# Mutating a nanobody against an acyl-CoA thioesterase

The target is an acyl-CoA thioesterase from Planctomycetota, or possibly one domain of it. The binder is a nanobody, and its site spans a strand, a helix and neighboring loops.

Target sequence: MTTTFITRRRVEFCETDLAGIVHFANFYRYMEQAEHEWFRSLGLKIHGTLPDGTVFGWPRVAASCSFRSPARYDDEIEVRVTVLRLTPRSLTTSYDFLLDKTVLATGEMKTAYCLIPIGGHLRSTDIPNEYAERLGEGTVQ

Starting nanobody: QVQLVESGGGLVQAEGSLRLSCLVSGDISNYVFLGWYRQAPGKQREFVARINTDGDASYADSVRGRFTISKDNSKKTLYLQMGSLQPEDTAVYYCRLIARNGYWGQGTQVTVSS

Backbone model:
């Protein structure tokens, strides 16, 4: 099942460039913020420490964004998050950025569930069952 | 609506094998995972295995290497091949479709005798 979460953000002055439009790099920040809001709505942490001291997180493996129309200072952008794929170790999401039903941009991020043991190296591992279930059940807007 | 019907449970000797089936009816075009769960007497229901739409599988540590989850999309059937069964595997096994309005089967009893 494809899961959709919707959030909104207002463009701030510091996010625009000299031409008065949102600098493209800020769309990646918008995607991360939407992902964190989505995880919070599911009661899930993006980062934390397991009982044995091992750190877990969801580092980004890949990200892309295609831009169709500019966003401007004070626009209220709707951000629609959709689960494209959930594998044993990774999550792929898409992000549609809308203003008044017009798609301004479409982004995609791939993240993986990873551990960093004390004194060890980052490694991917299977997504815990709690995460897989909640991400698979989705959130209603 | 989606319905899930398990079959294939029964009594089996330790170290034996058993194959569970789960027939899925209804619209399943929007699920993320299909899975198997189990509940032993007096214990909470626990995750056993899950498979996504592409066939990628994950397992609980207690069954990894002994159980295999698979599916046949044409028959709308989820399978759990259970090998090297131990008395601790005795439980009611449930099929689940993991989606917004998640669906459970009625369960099938598996009893492993020593």
């Amino acid at each position: 099942m494809t899961t959709t979460f919707i959030t909104r953000r207002r463009v701030e002055f510091c996010e625009t460039d000299l031409a008065g439009i949102v600098h493209f790099a800020n769309f990646y920040r918008y995607m991360e913020q939407a992902e964190h809001e989505w995880f919070r709505s599911l009661g899930l942490k993006i980062h934390g420490t397991l009982p044995d001291g091992t750190v877990f997180g969801w580092p980004r493996v890949a990200a892309s964004c295609s831009f169709r129309s500019p966003a401007r200072y004070d626009d209220e952008i709707e951000v629609r998050v959709t689960v494209l794929r959930l594998t044993p170790r990774s999550l792929t999401t898409s992000y549609d950025f809308l203003l008044d039903k017009t798609v301004l941009a479409t982004g995609e991020m791939k993240t993986a569930y990873c551990l960093i043991p004390i004194g060890g190296h980052l490694r991917s591992t299977d997504i815990p069952n709690e995460y897989a279930e909640r991400l698979g059940e989705g959130t209603v807007q | 609506q989606v319905q899930l019907v398990e079959s294939g449970g029964g009594l089996v000797q330790a170290e034996g094998s058993l194959r569970l089936s789960c027939l899925v009816s209804g619209d399943i075009s929007n699920y993320v995972f299909l899975g198997w769960y189990r509940q032993a007497p007096g214990k909470q229901r626990e995750f056993v295995a899950r498979i996504n739409t592409d066939g990628d599988a994950s397992y609980a540590d207690s069954v990894r290497g002994r159980f295999t989850i698979s599916k046949d999309n044409s028959k709308k059937t989820l399978y759990l091949q259970m090998g090297s069964l131990q008395p601790e595997d005795t439980a009611v096994y449930y099929c689940r479709l993991i989606a917004r309005n998640g669906y459970w089967g009625q369960g099938t009893q598996v009893t492993v005798s020593s």

Each chain is numbered sequentially, without an antibody numbering scheme. On the target, the strand carries V83 to T87 and leads into P88, while a loop from D126 to P128 leads into the helix bearing N129, A132, E133, G136 and E137. The target's N-terminus lies nearby.

All structures and binding effects here are computed from models of the interface, not measured. Each design mutates the running best, initially the starting nanobody, and is compared with it.

## 1. R100->M

Is the R100->M variant predicted to retain less affinity than the running best?

No, it retains about the same. In CDR3, arginine and methionine both rest against the target's V140. A long, flexible side chain appears sufficient here, with or without a charge. The running best keeps R100.

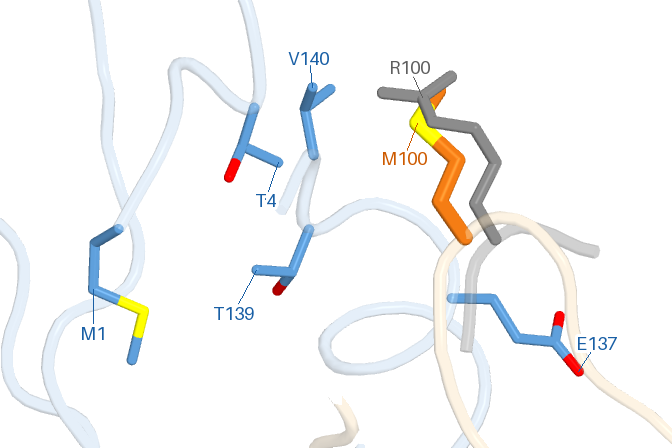
R100->M near target M1, T4, E137, T139 and V140, with the old side chain gray, the new one orange and target residues blue. In every panel, a dashed line is a polar contact in that particular model; only those that persist from model to model count as bonds in the text.

## 2. N30->D and A99->R

With N30->D and A99->R, does the modelled nanobody hold onto the target as well as before?

No, it holds on less well. In CDR1, N30 only grazes target M1 and T2, whereas D30 hydrogen-bonds to T2. In CDR3, R99 remains as marginal to target G136 and E137 as alanine is, forming no salt bridge. These contacts do not explain the decline, and neither mutation can be singled out. Both are dropped.

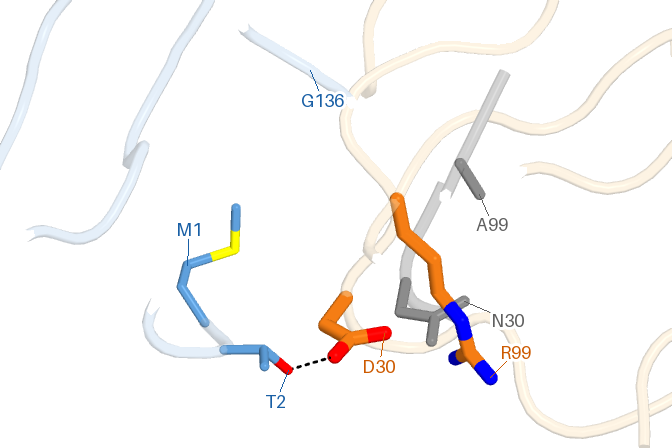
A99->R and N30->D beside target M1, T2 and G136.

## 3. N52->F and I98->K

Relative to the running best, do N52->F and I98->K give a tighter or a looser predicted binder?

Neither; affinity is about level. In CDR2, F52 trades asparagine's hydrogen bond to the target's L86 backbone for packing against L86, T87 and P88. In CDR3, K98 keeps isoleucine's contact with target G136, adding a salt bridge to E137 and a hydrogen bond to the E133 backbone.

Elsewhere, binder D54 loses its salt bridge to target R85, and binder R50 its bond to the target's I127 backbone. Gains and losses may cancel. Neither mutation is kept.

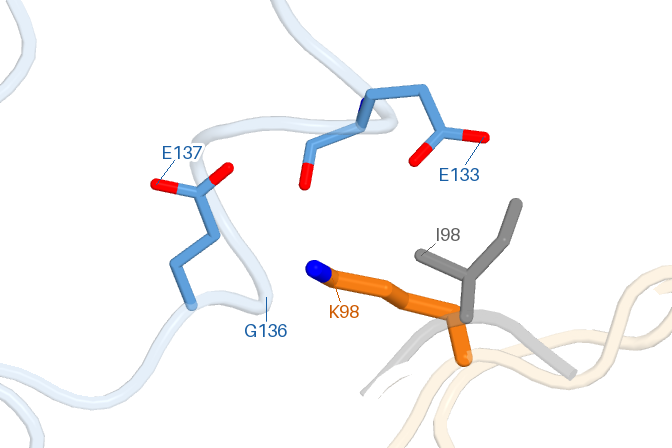
I98->K beside target E133, G136 and E137.

## 4. S58->H

Would the S58->H variant be expected to outcompete the running best for the target?

No, plausibly it would lose by a wide margin. S58 in CDR2 just brushes target P88 and D126, yet with histidine the model finds no reliable binding arrangement. The ring may be too bulky for the space beside these loops. Serine stays.

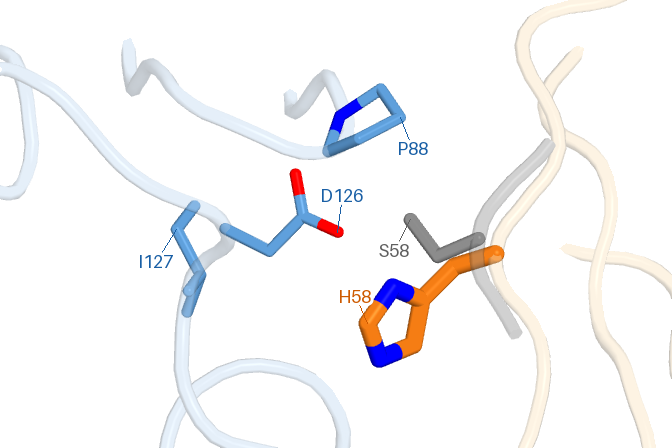
S58->H near target P88, D126 and I127.

## 5. N52->R

Does N52->R improve or worsen predicted binding?

It worsens it greatly. N52 hydrogen-bonds to the target's L86 backbone, while the arginine variant has no dependable placement. A long, positive side chain is probably unwelcome so near target R85, which binder D54 and D56 already engage. The mutation is discarded.

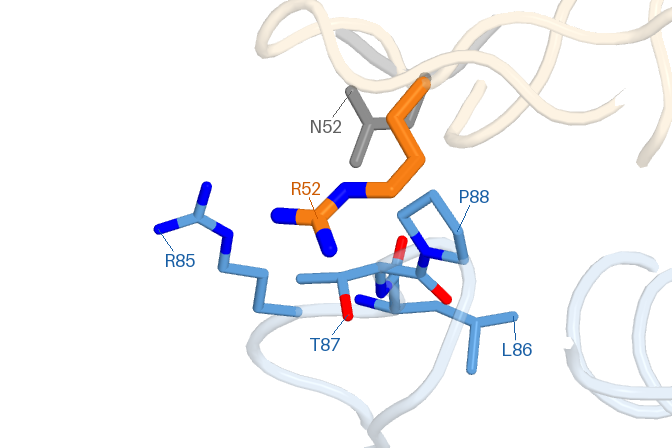
N52->R laid onto the earlier design's pose, beside target R85, L86, T87 and P88.

## 6. R50->K

How would you describe the predicted impact of R50->K on binding?

Strongly negative, most likely. R50 in CDR2 hydrogen-bonds to the target's I127 backbone and to N129, and lies against A132. Lysine preserves the charge but yields no convincing complex. This suggests that arginine's reach and its flat, hydrogen-bonding guanidinium group matter beyond charge alone. R50 remains.

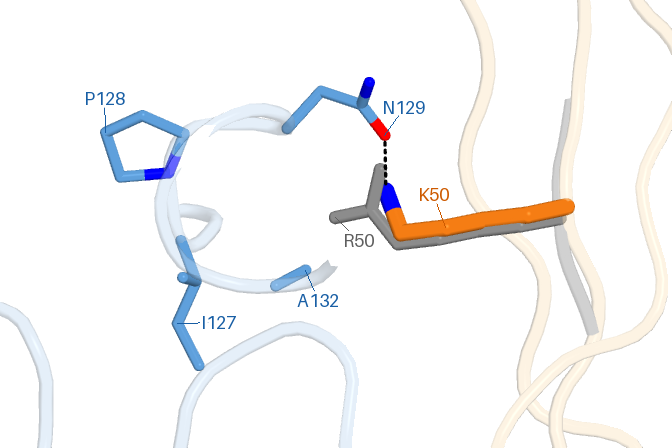
R50->K near target I127, P128, N129 and A132.

## 7. N52->D

Does the N52->D variant retain less computed affinity than the running best?

No, it holds more. The hydrogen bond to the target's L86 backbone gives way to a salt bridge with R85 and packing against P88. A small acid plausibly suits this positively charged spot, where arginine fares badly.

The neighbors adjust too. Binder F33 reaches target T87, and binder Y37 and S58 gain hydrogen bonds to target N129 and D126, respectively. Binder D56 lets go of target R85, and binder R50 of N129. This design becomes the running best.

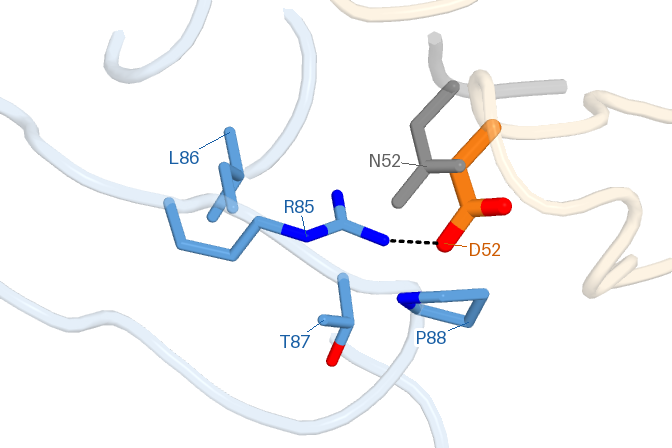
N52->D beside target R85, L86, T87 and P88.

## 8. V32->Y and A99->G

With V32->Y and A99->G, is the nanobody expected to hold on as well as before?

Yes, and even better. V32 in CDR1 touches target L86 and G136. Tyrosine keeps both contacts, extends to M1 and V83, and hydrogen-bonds to the V83 backbone. G99, like alanine, only skims target G136 and E137.

Tyrosine's wider reach is an appealing explanation, but glycine could also help by freeing the CDR3 backbone, and the pair does not separate these effects. Both mutations join D52 in the running best.

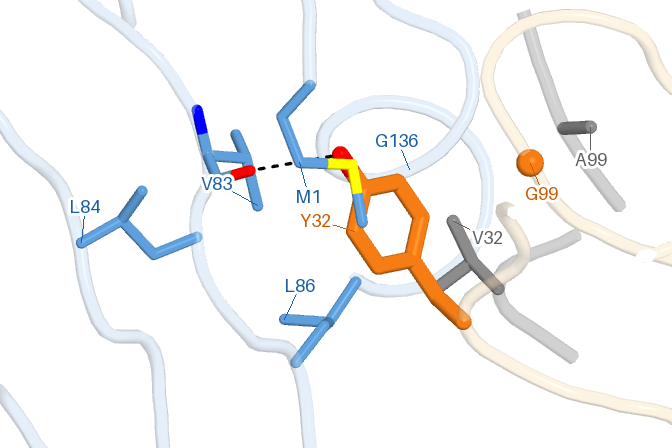
V32->Y and A99->G near target M1, V83, L84, L86 and G136.

## 9. F33->Y

Is the F33->Y variant a tighter or a looser binder in the predictions?

Much looser. F33 in CDR1 nestles against target L86, T87 and P88, and adding just a hydroxyl leaves the model unable to place the nanobody with confidence. This largely nonpolar patch may offer the hydroxyl neither room nor a partner. Phenylalanine stays.

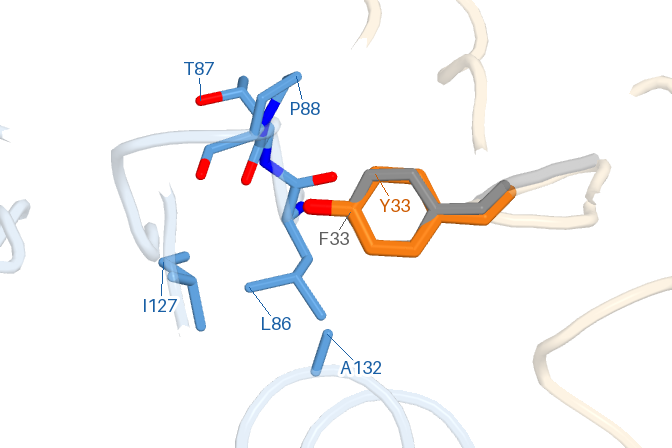
F33->Y among target L86, T87, P88, I127 and A132.

## 10. G99->K

Would the G99->K variant be predicted to outcompete the running best?

No, plausibly it would lose heavily. G99 hardly meets target G136 and E137, so there is little direct contact to lose, yet the lysine variant gives no trustworthy pose. Despite the acid nearby, a long side chain may crowd the interface or alter the shape of CDR3. Glycine is retained.

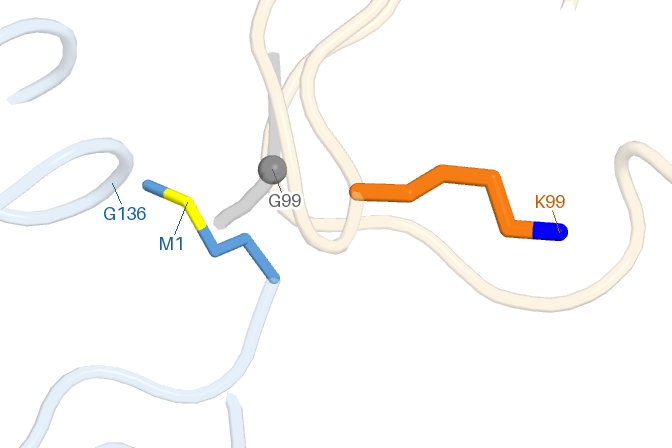
G99->K near target M1 and G136.

## 11. N30->Q

Does N30->Q improve or worsen modelled binding?

It improves it. N30 by now lies against target M1, and the longer glutamine makes only glancing contact there. The gains appear elsewhere: binder Y32 exchanges its contact with target M1 for packing against T3 and a hydrogen bond to the T3 backbone, while binder F33 picks up target A132. The benefit therefore seems indirect, perhaps through how CDR1 settles against the target's N-terminus. Q30 enters the running best.

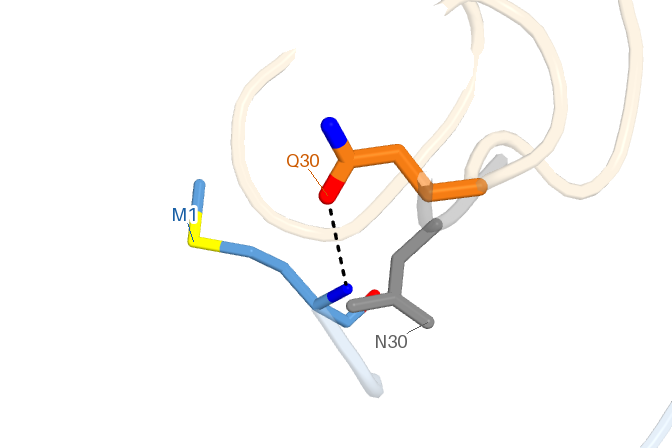
N30->Q beside target M1.

## 12. S29->K

What impact is S29->K expected to have on binding?

A negligible one, most likely. Neither serine nor lysine at this CDR1 position keeps a lasting contact with the target, which probably explains the tolerance. Binder S58 gains a contact with target P88, without evident benefit. The running best keeps S29.

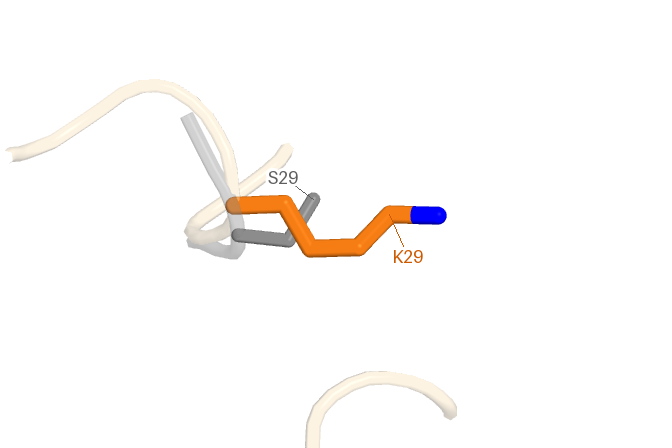
S29->K, with no target residue close enough to be drawn.

## 13. Y32->L and R50->S

Does a variant with Y32->L and R50->S retain less predicted affinity than the running best?

Yes, far less, and no credible complex emerges. Leucine lacks the hydroxyl that presumably links binder Y32 to the backbones of target T3 and V83. Serine is probably too short to replace binder R50 against target I127 and A132. Either loss could be responsible, and both mutations are dropped.

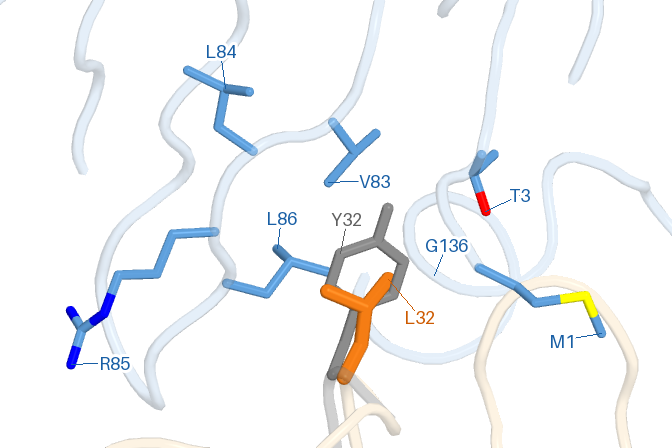
Y32->L laid onto the earlier design's pose, near target M1, T3, V83, L86 and G136.

## 14. Y59->F and L97->N

With Y59->F and L97->N, does the modelled nanobody still hold on as well?

No, it holds on far less well. Position 59 in CDR2 only grazes target D126 with either ring, while position 97 in CDR3 moves its faint contact from target E137 to G138.

The whole nanobody shifts, however. Binder Y31 and Y32 reach target T139 and V140, respectively, but Y32 loses target T3 and binder D52 loses target T87. One or both original residues may support the nanobody's own shape, so both stay.

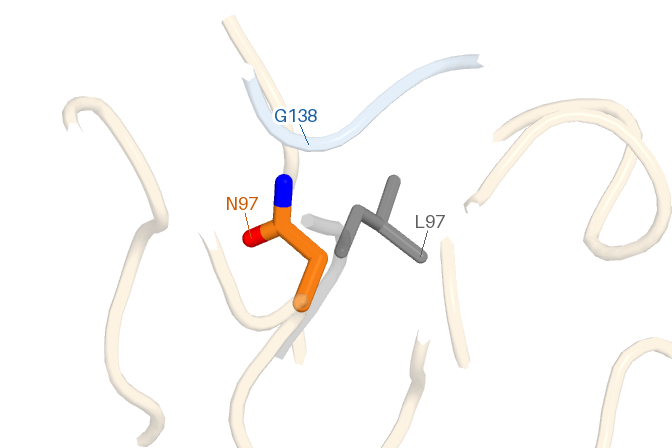
L97->N beside target G138.

## 15. Y32->W

Is Y32->W predicted to make a tighter or a looser binder?

A much looser one. Y32 fits among target T3, V83, L86 and G136, with hydrogen bonds to the T3 and V83 backbones. With tryptophan, the model settles on no reliable arrangement. Its broader ring and differently placed polar group probably cannot reproduce that fit, so added bulk alone is not enough. Tyrosine remains.

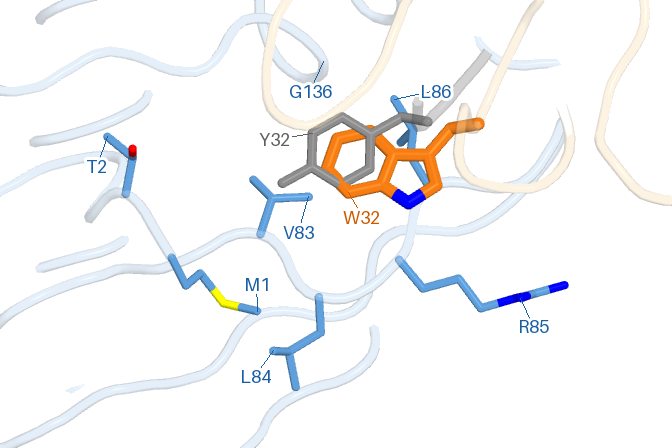
Y32->W near target M1, T2, V83, L86 and G136.

## 16. D52->L and I98->Y

Would a variant with D52->L and I98->Y be expected to outcompete the running best?

No, plausibly it would fall far behind, and its placement is uncertain. Binder D52 now rests against target T87 and P88, and binder I98 against target E133 and G136. Leucine removes a negative charge near target R85, while tyrosine may crowd the helix. Since position 52 accepts nonpolar phenylalanine in design 3, lost charge is not a sure explanation. Neither mutation is kept.

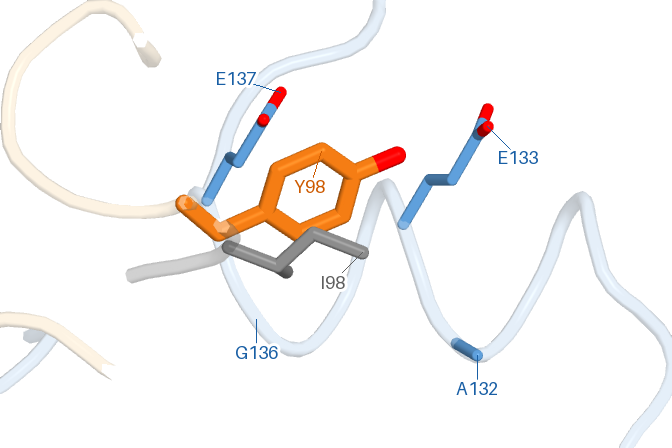
I98->Y laid onto the earlier design's pose, beside target A132, E133, G136 and E137.

## 17. R50->N

Does R50->N improve or worsen computed binding?

It worsens it sharply, leaving no well-defined pose. Asparagine can donate hydrogen bonds, but is probably too short to reach the target's I127 backbone and cover A132 as arginine does. Together with the lysine result, this points to a need for arginine's particular geometry. R50 stays.

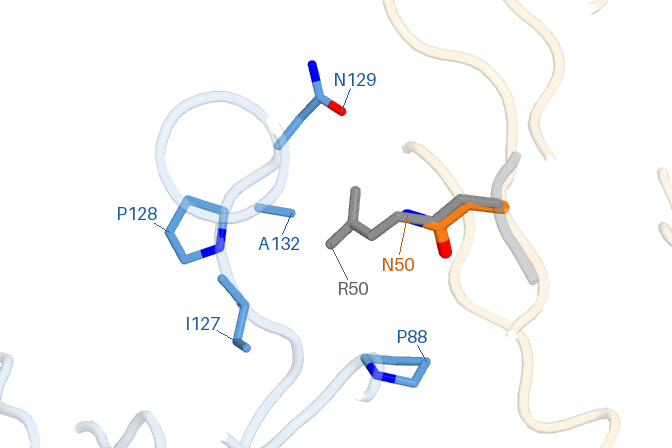
R50->N near target P88, I127, P128, N129 and A132.

## 18. G99->Q

How would you describe the predicted impact of G99->Q?

Strongly negative, most likely. Glycine lightly touches target T3, G136 and E137, and glutamine only the last two. Binder Y32 loses both its packing and its hydrogen bond at target T3, and binder R100 loses its contact with target M1. As lysine also fares badly here, the trouble is plausibly size or loop shape more than charge. Glycine stays.

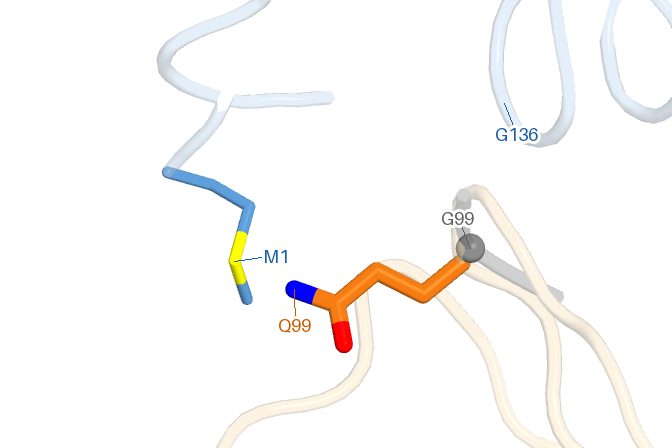
G99->Q near target M1 and G136.

## The best design and what the predictions favor

The overall best is design 11, carrying N30->Q, V32->Y, N52->D and A99->G. It is predicted to bind far better than the starting nanobody, with a confidently modelled interface.

Final sequence: QVQLVESGGGLVQAEGSLRLSCLVSGDISQYYFLGWYRQAPGKQREFVARIDTDGDASYADSVRGRFTISKDNSKKTLYLQMGSLQPEDTAVYYCRLIGRNGYWGQGTQVTVSS

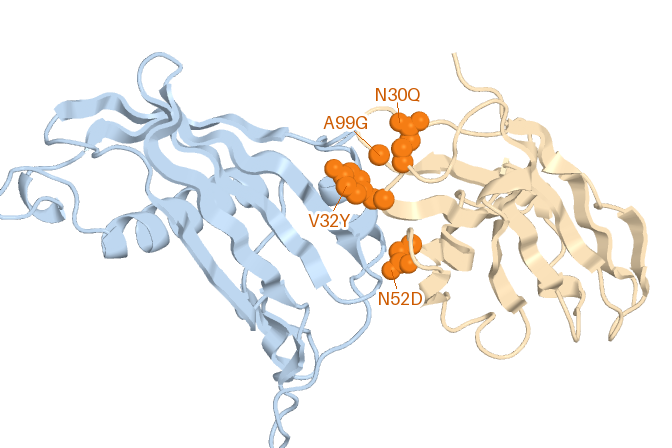
The whole final complex, with the target pale blue, the binder pale orange and the side chains that differ from the start as orange spheres.

Along the target's strand and N-terminus, the predictions favor two specific aromatic residues: binder Y32, bonding to the T3 and V83 backbones, and binder F33, covering L86, T87, P88 and A132. Binder Q30 appears to help indirectly.

Near target R85, they favor small acids. Binder D54 supplies the final salt bridge, while binder D52 packs against target T87 and P88. The next target loop calls for binder R50 at the I127 backbone, with binder S58 and R64 engaging D126.

The target's helix meets residues that no design varies: binder R96 pairs with E133 and E137, Y37 hydrogen-bonds to N129 and E133, and F47 rests on N129. Binder I98 adds packing against target E133 and G136.

Binder positions 29 and 100 each tolerate the one replacement tried. The predictions argue against replacing R50, enlarging Y32 or F33, placing arginine at 52 or histidine at 58, and changing Y59 and L97 together. They also disfavor long side chains at 99, where even a residue with almost no target contact seems to need to stay small.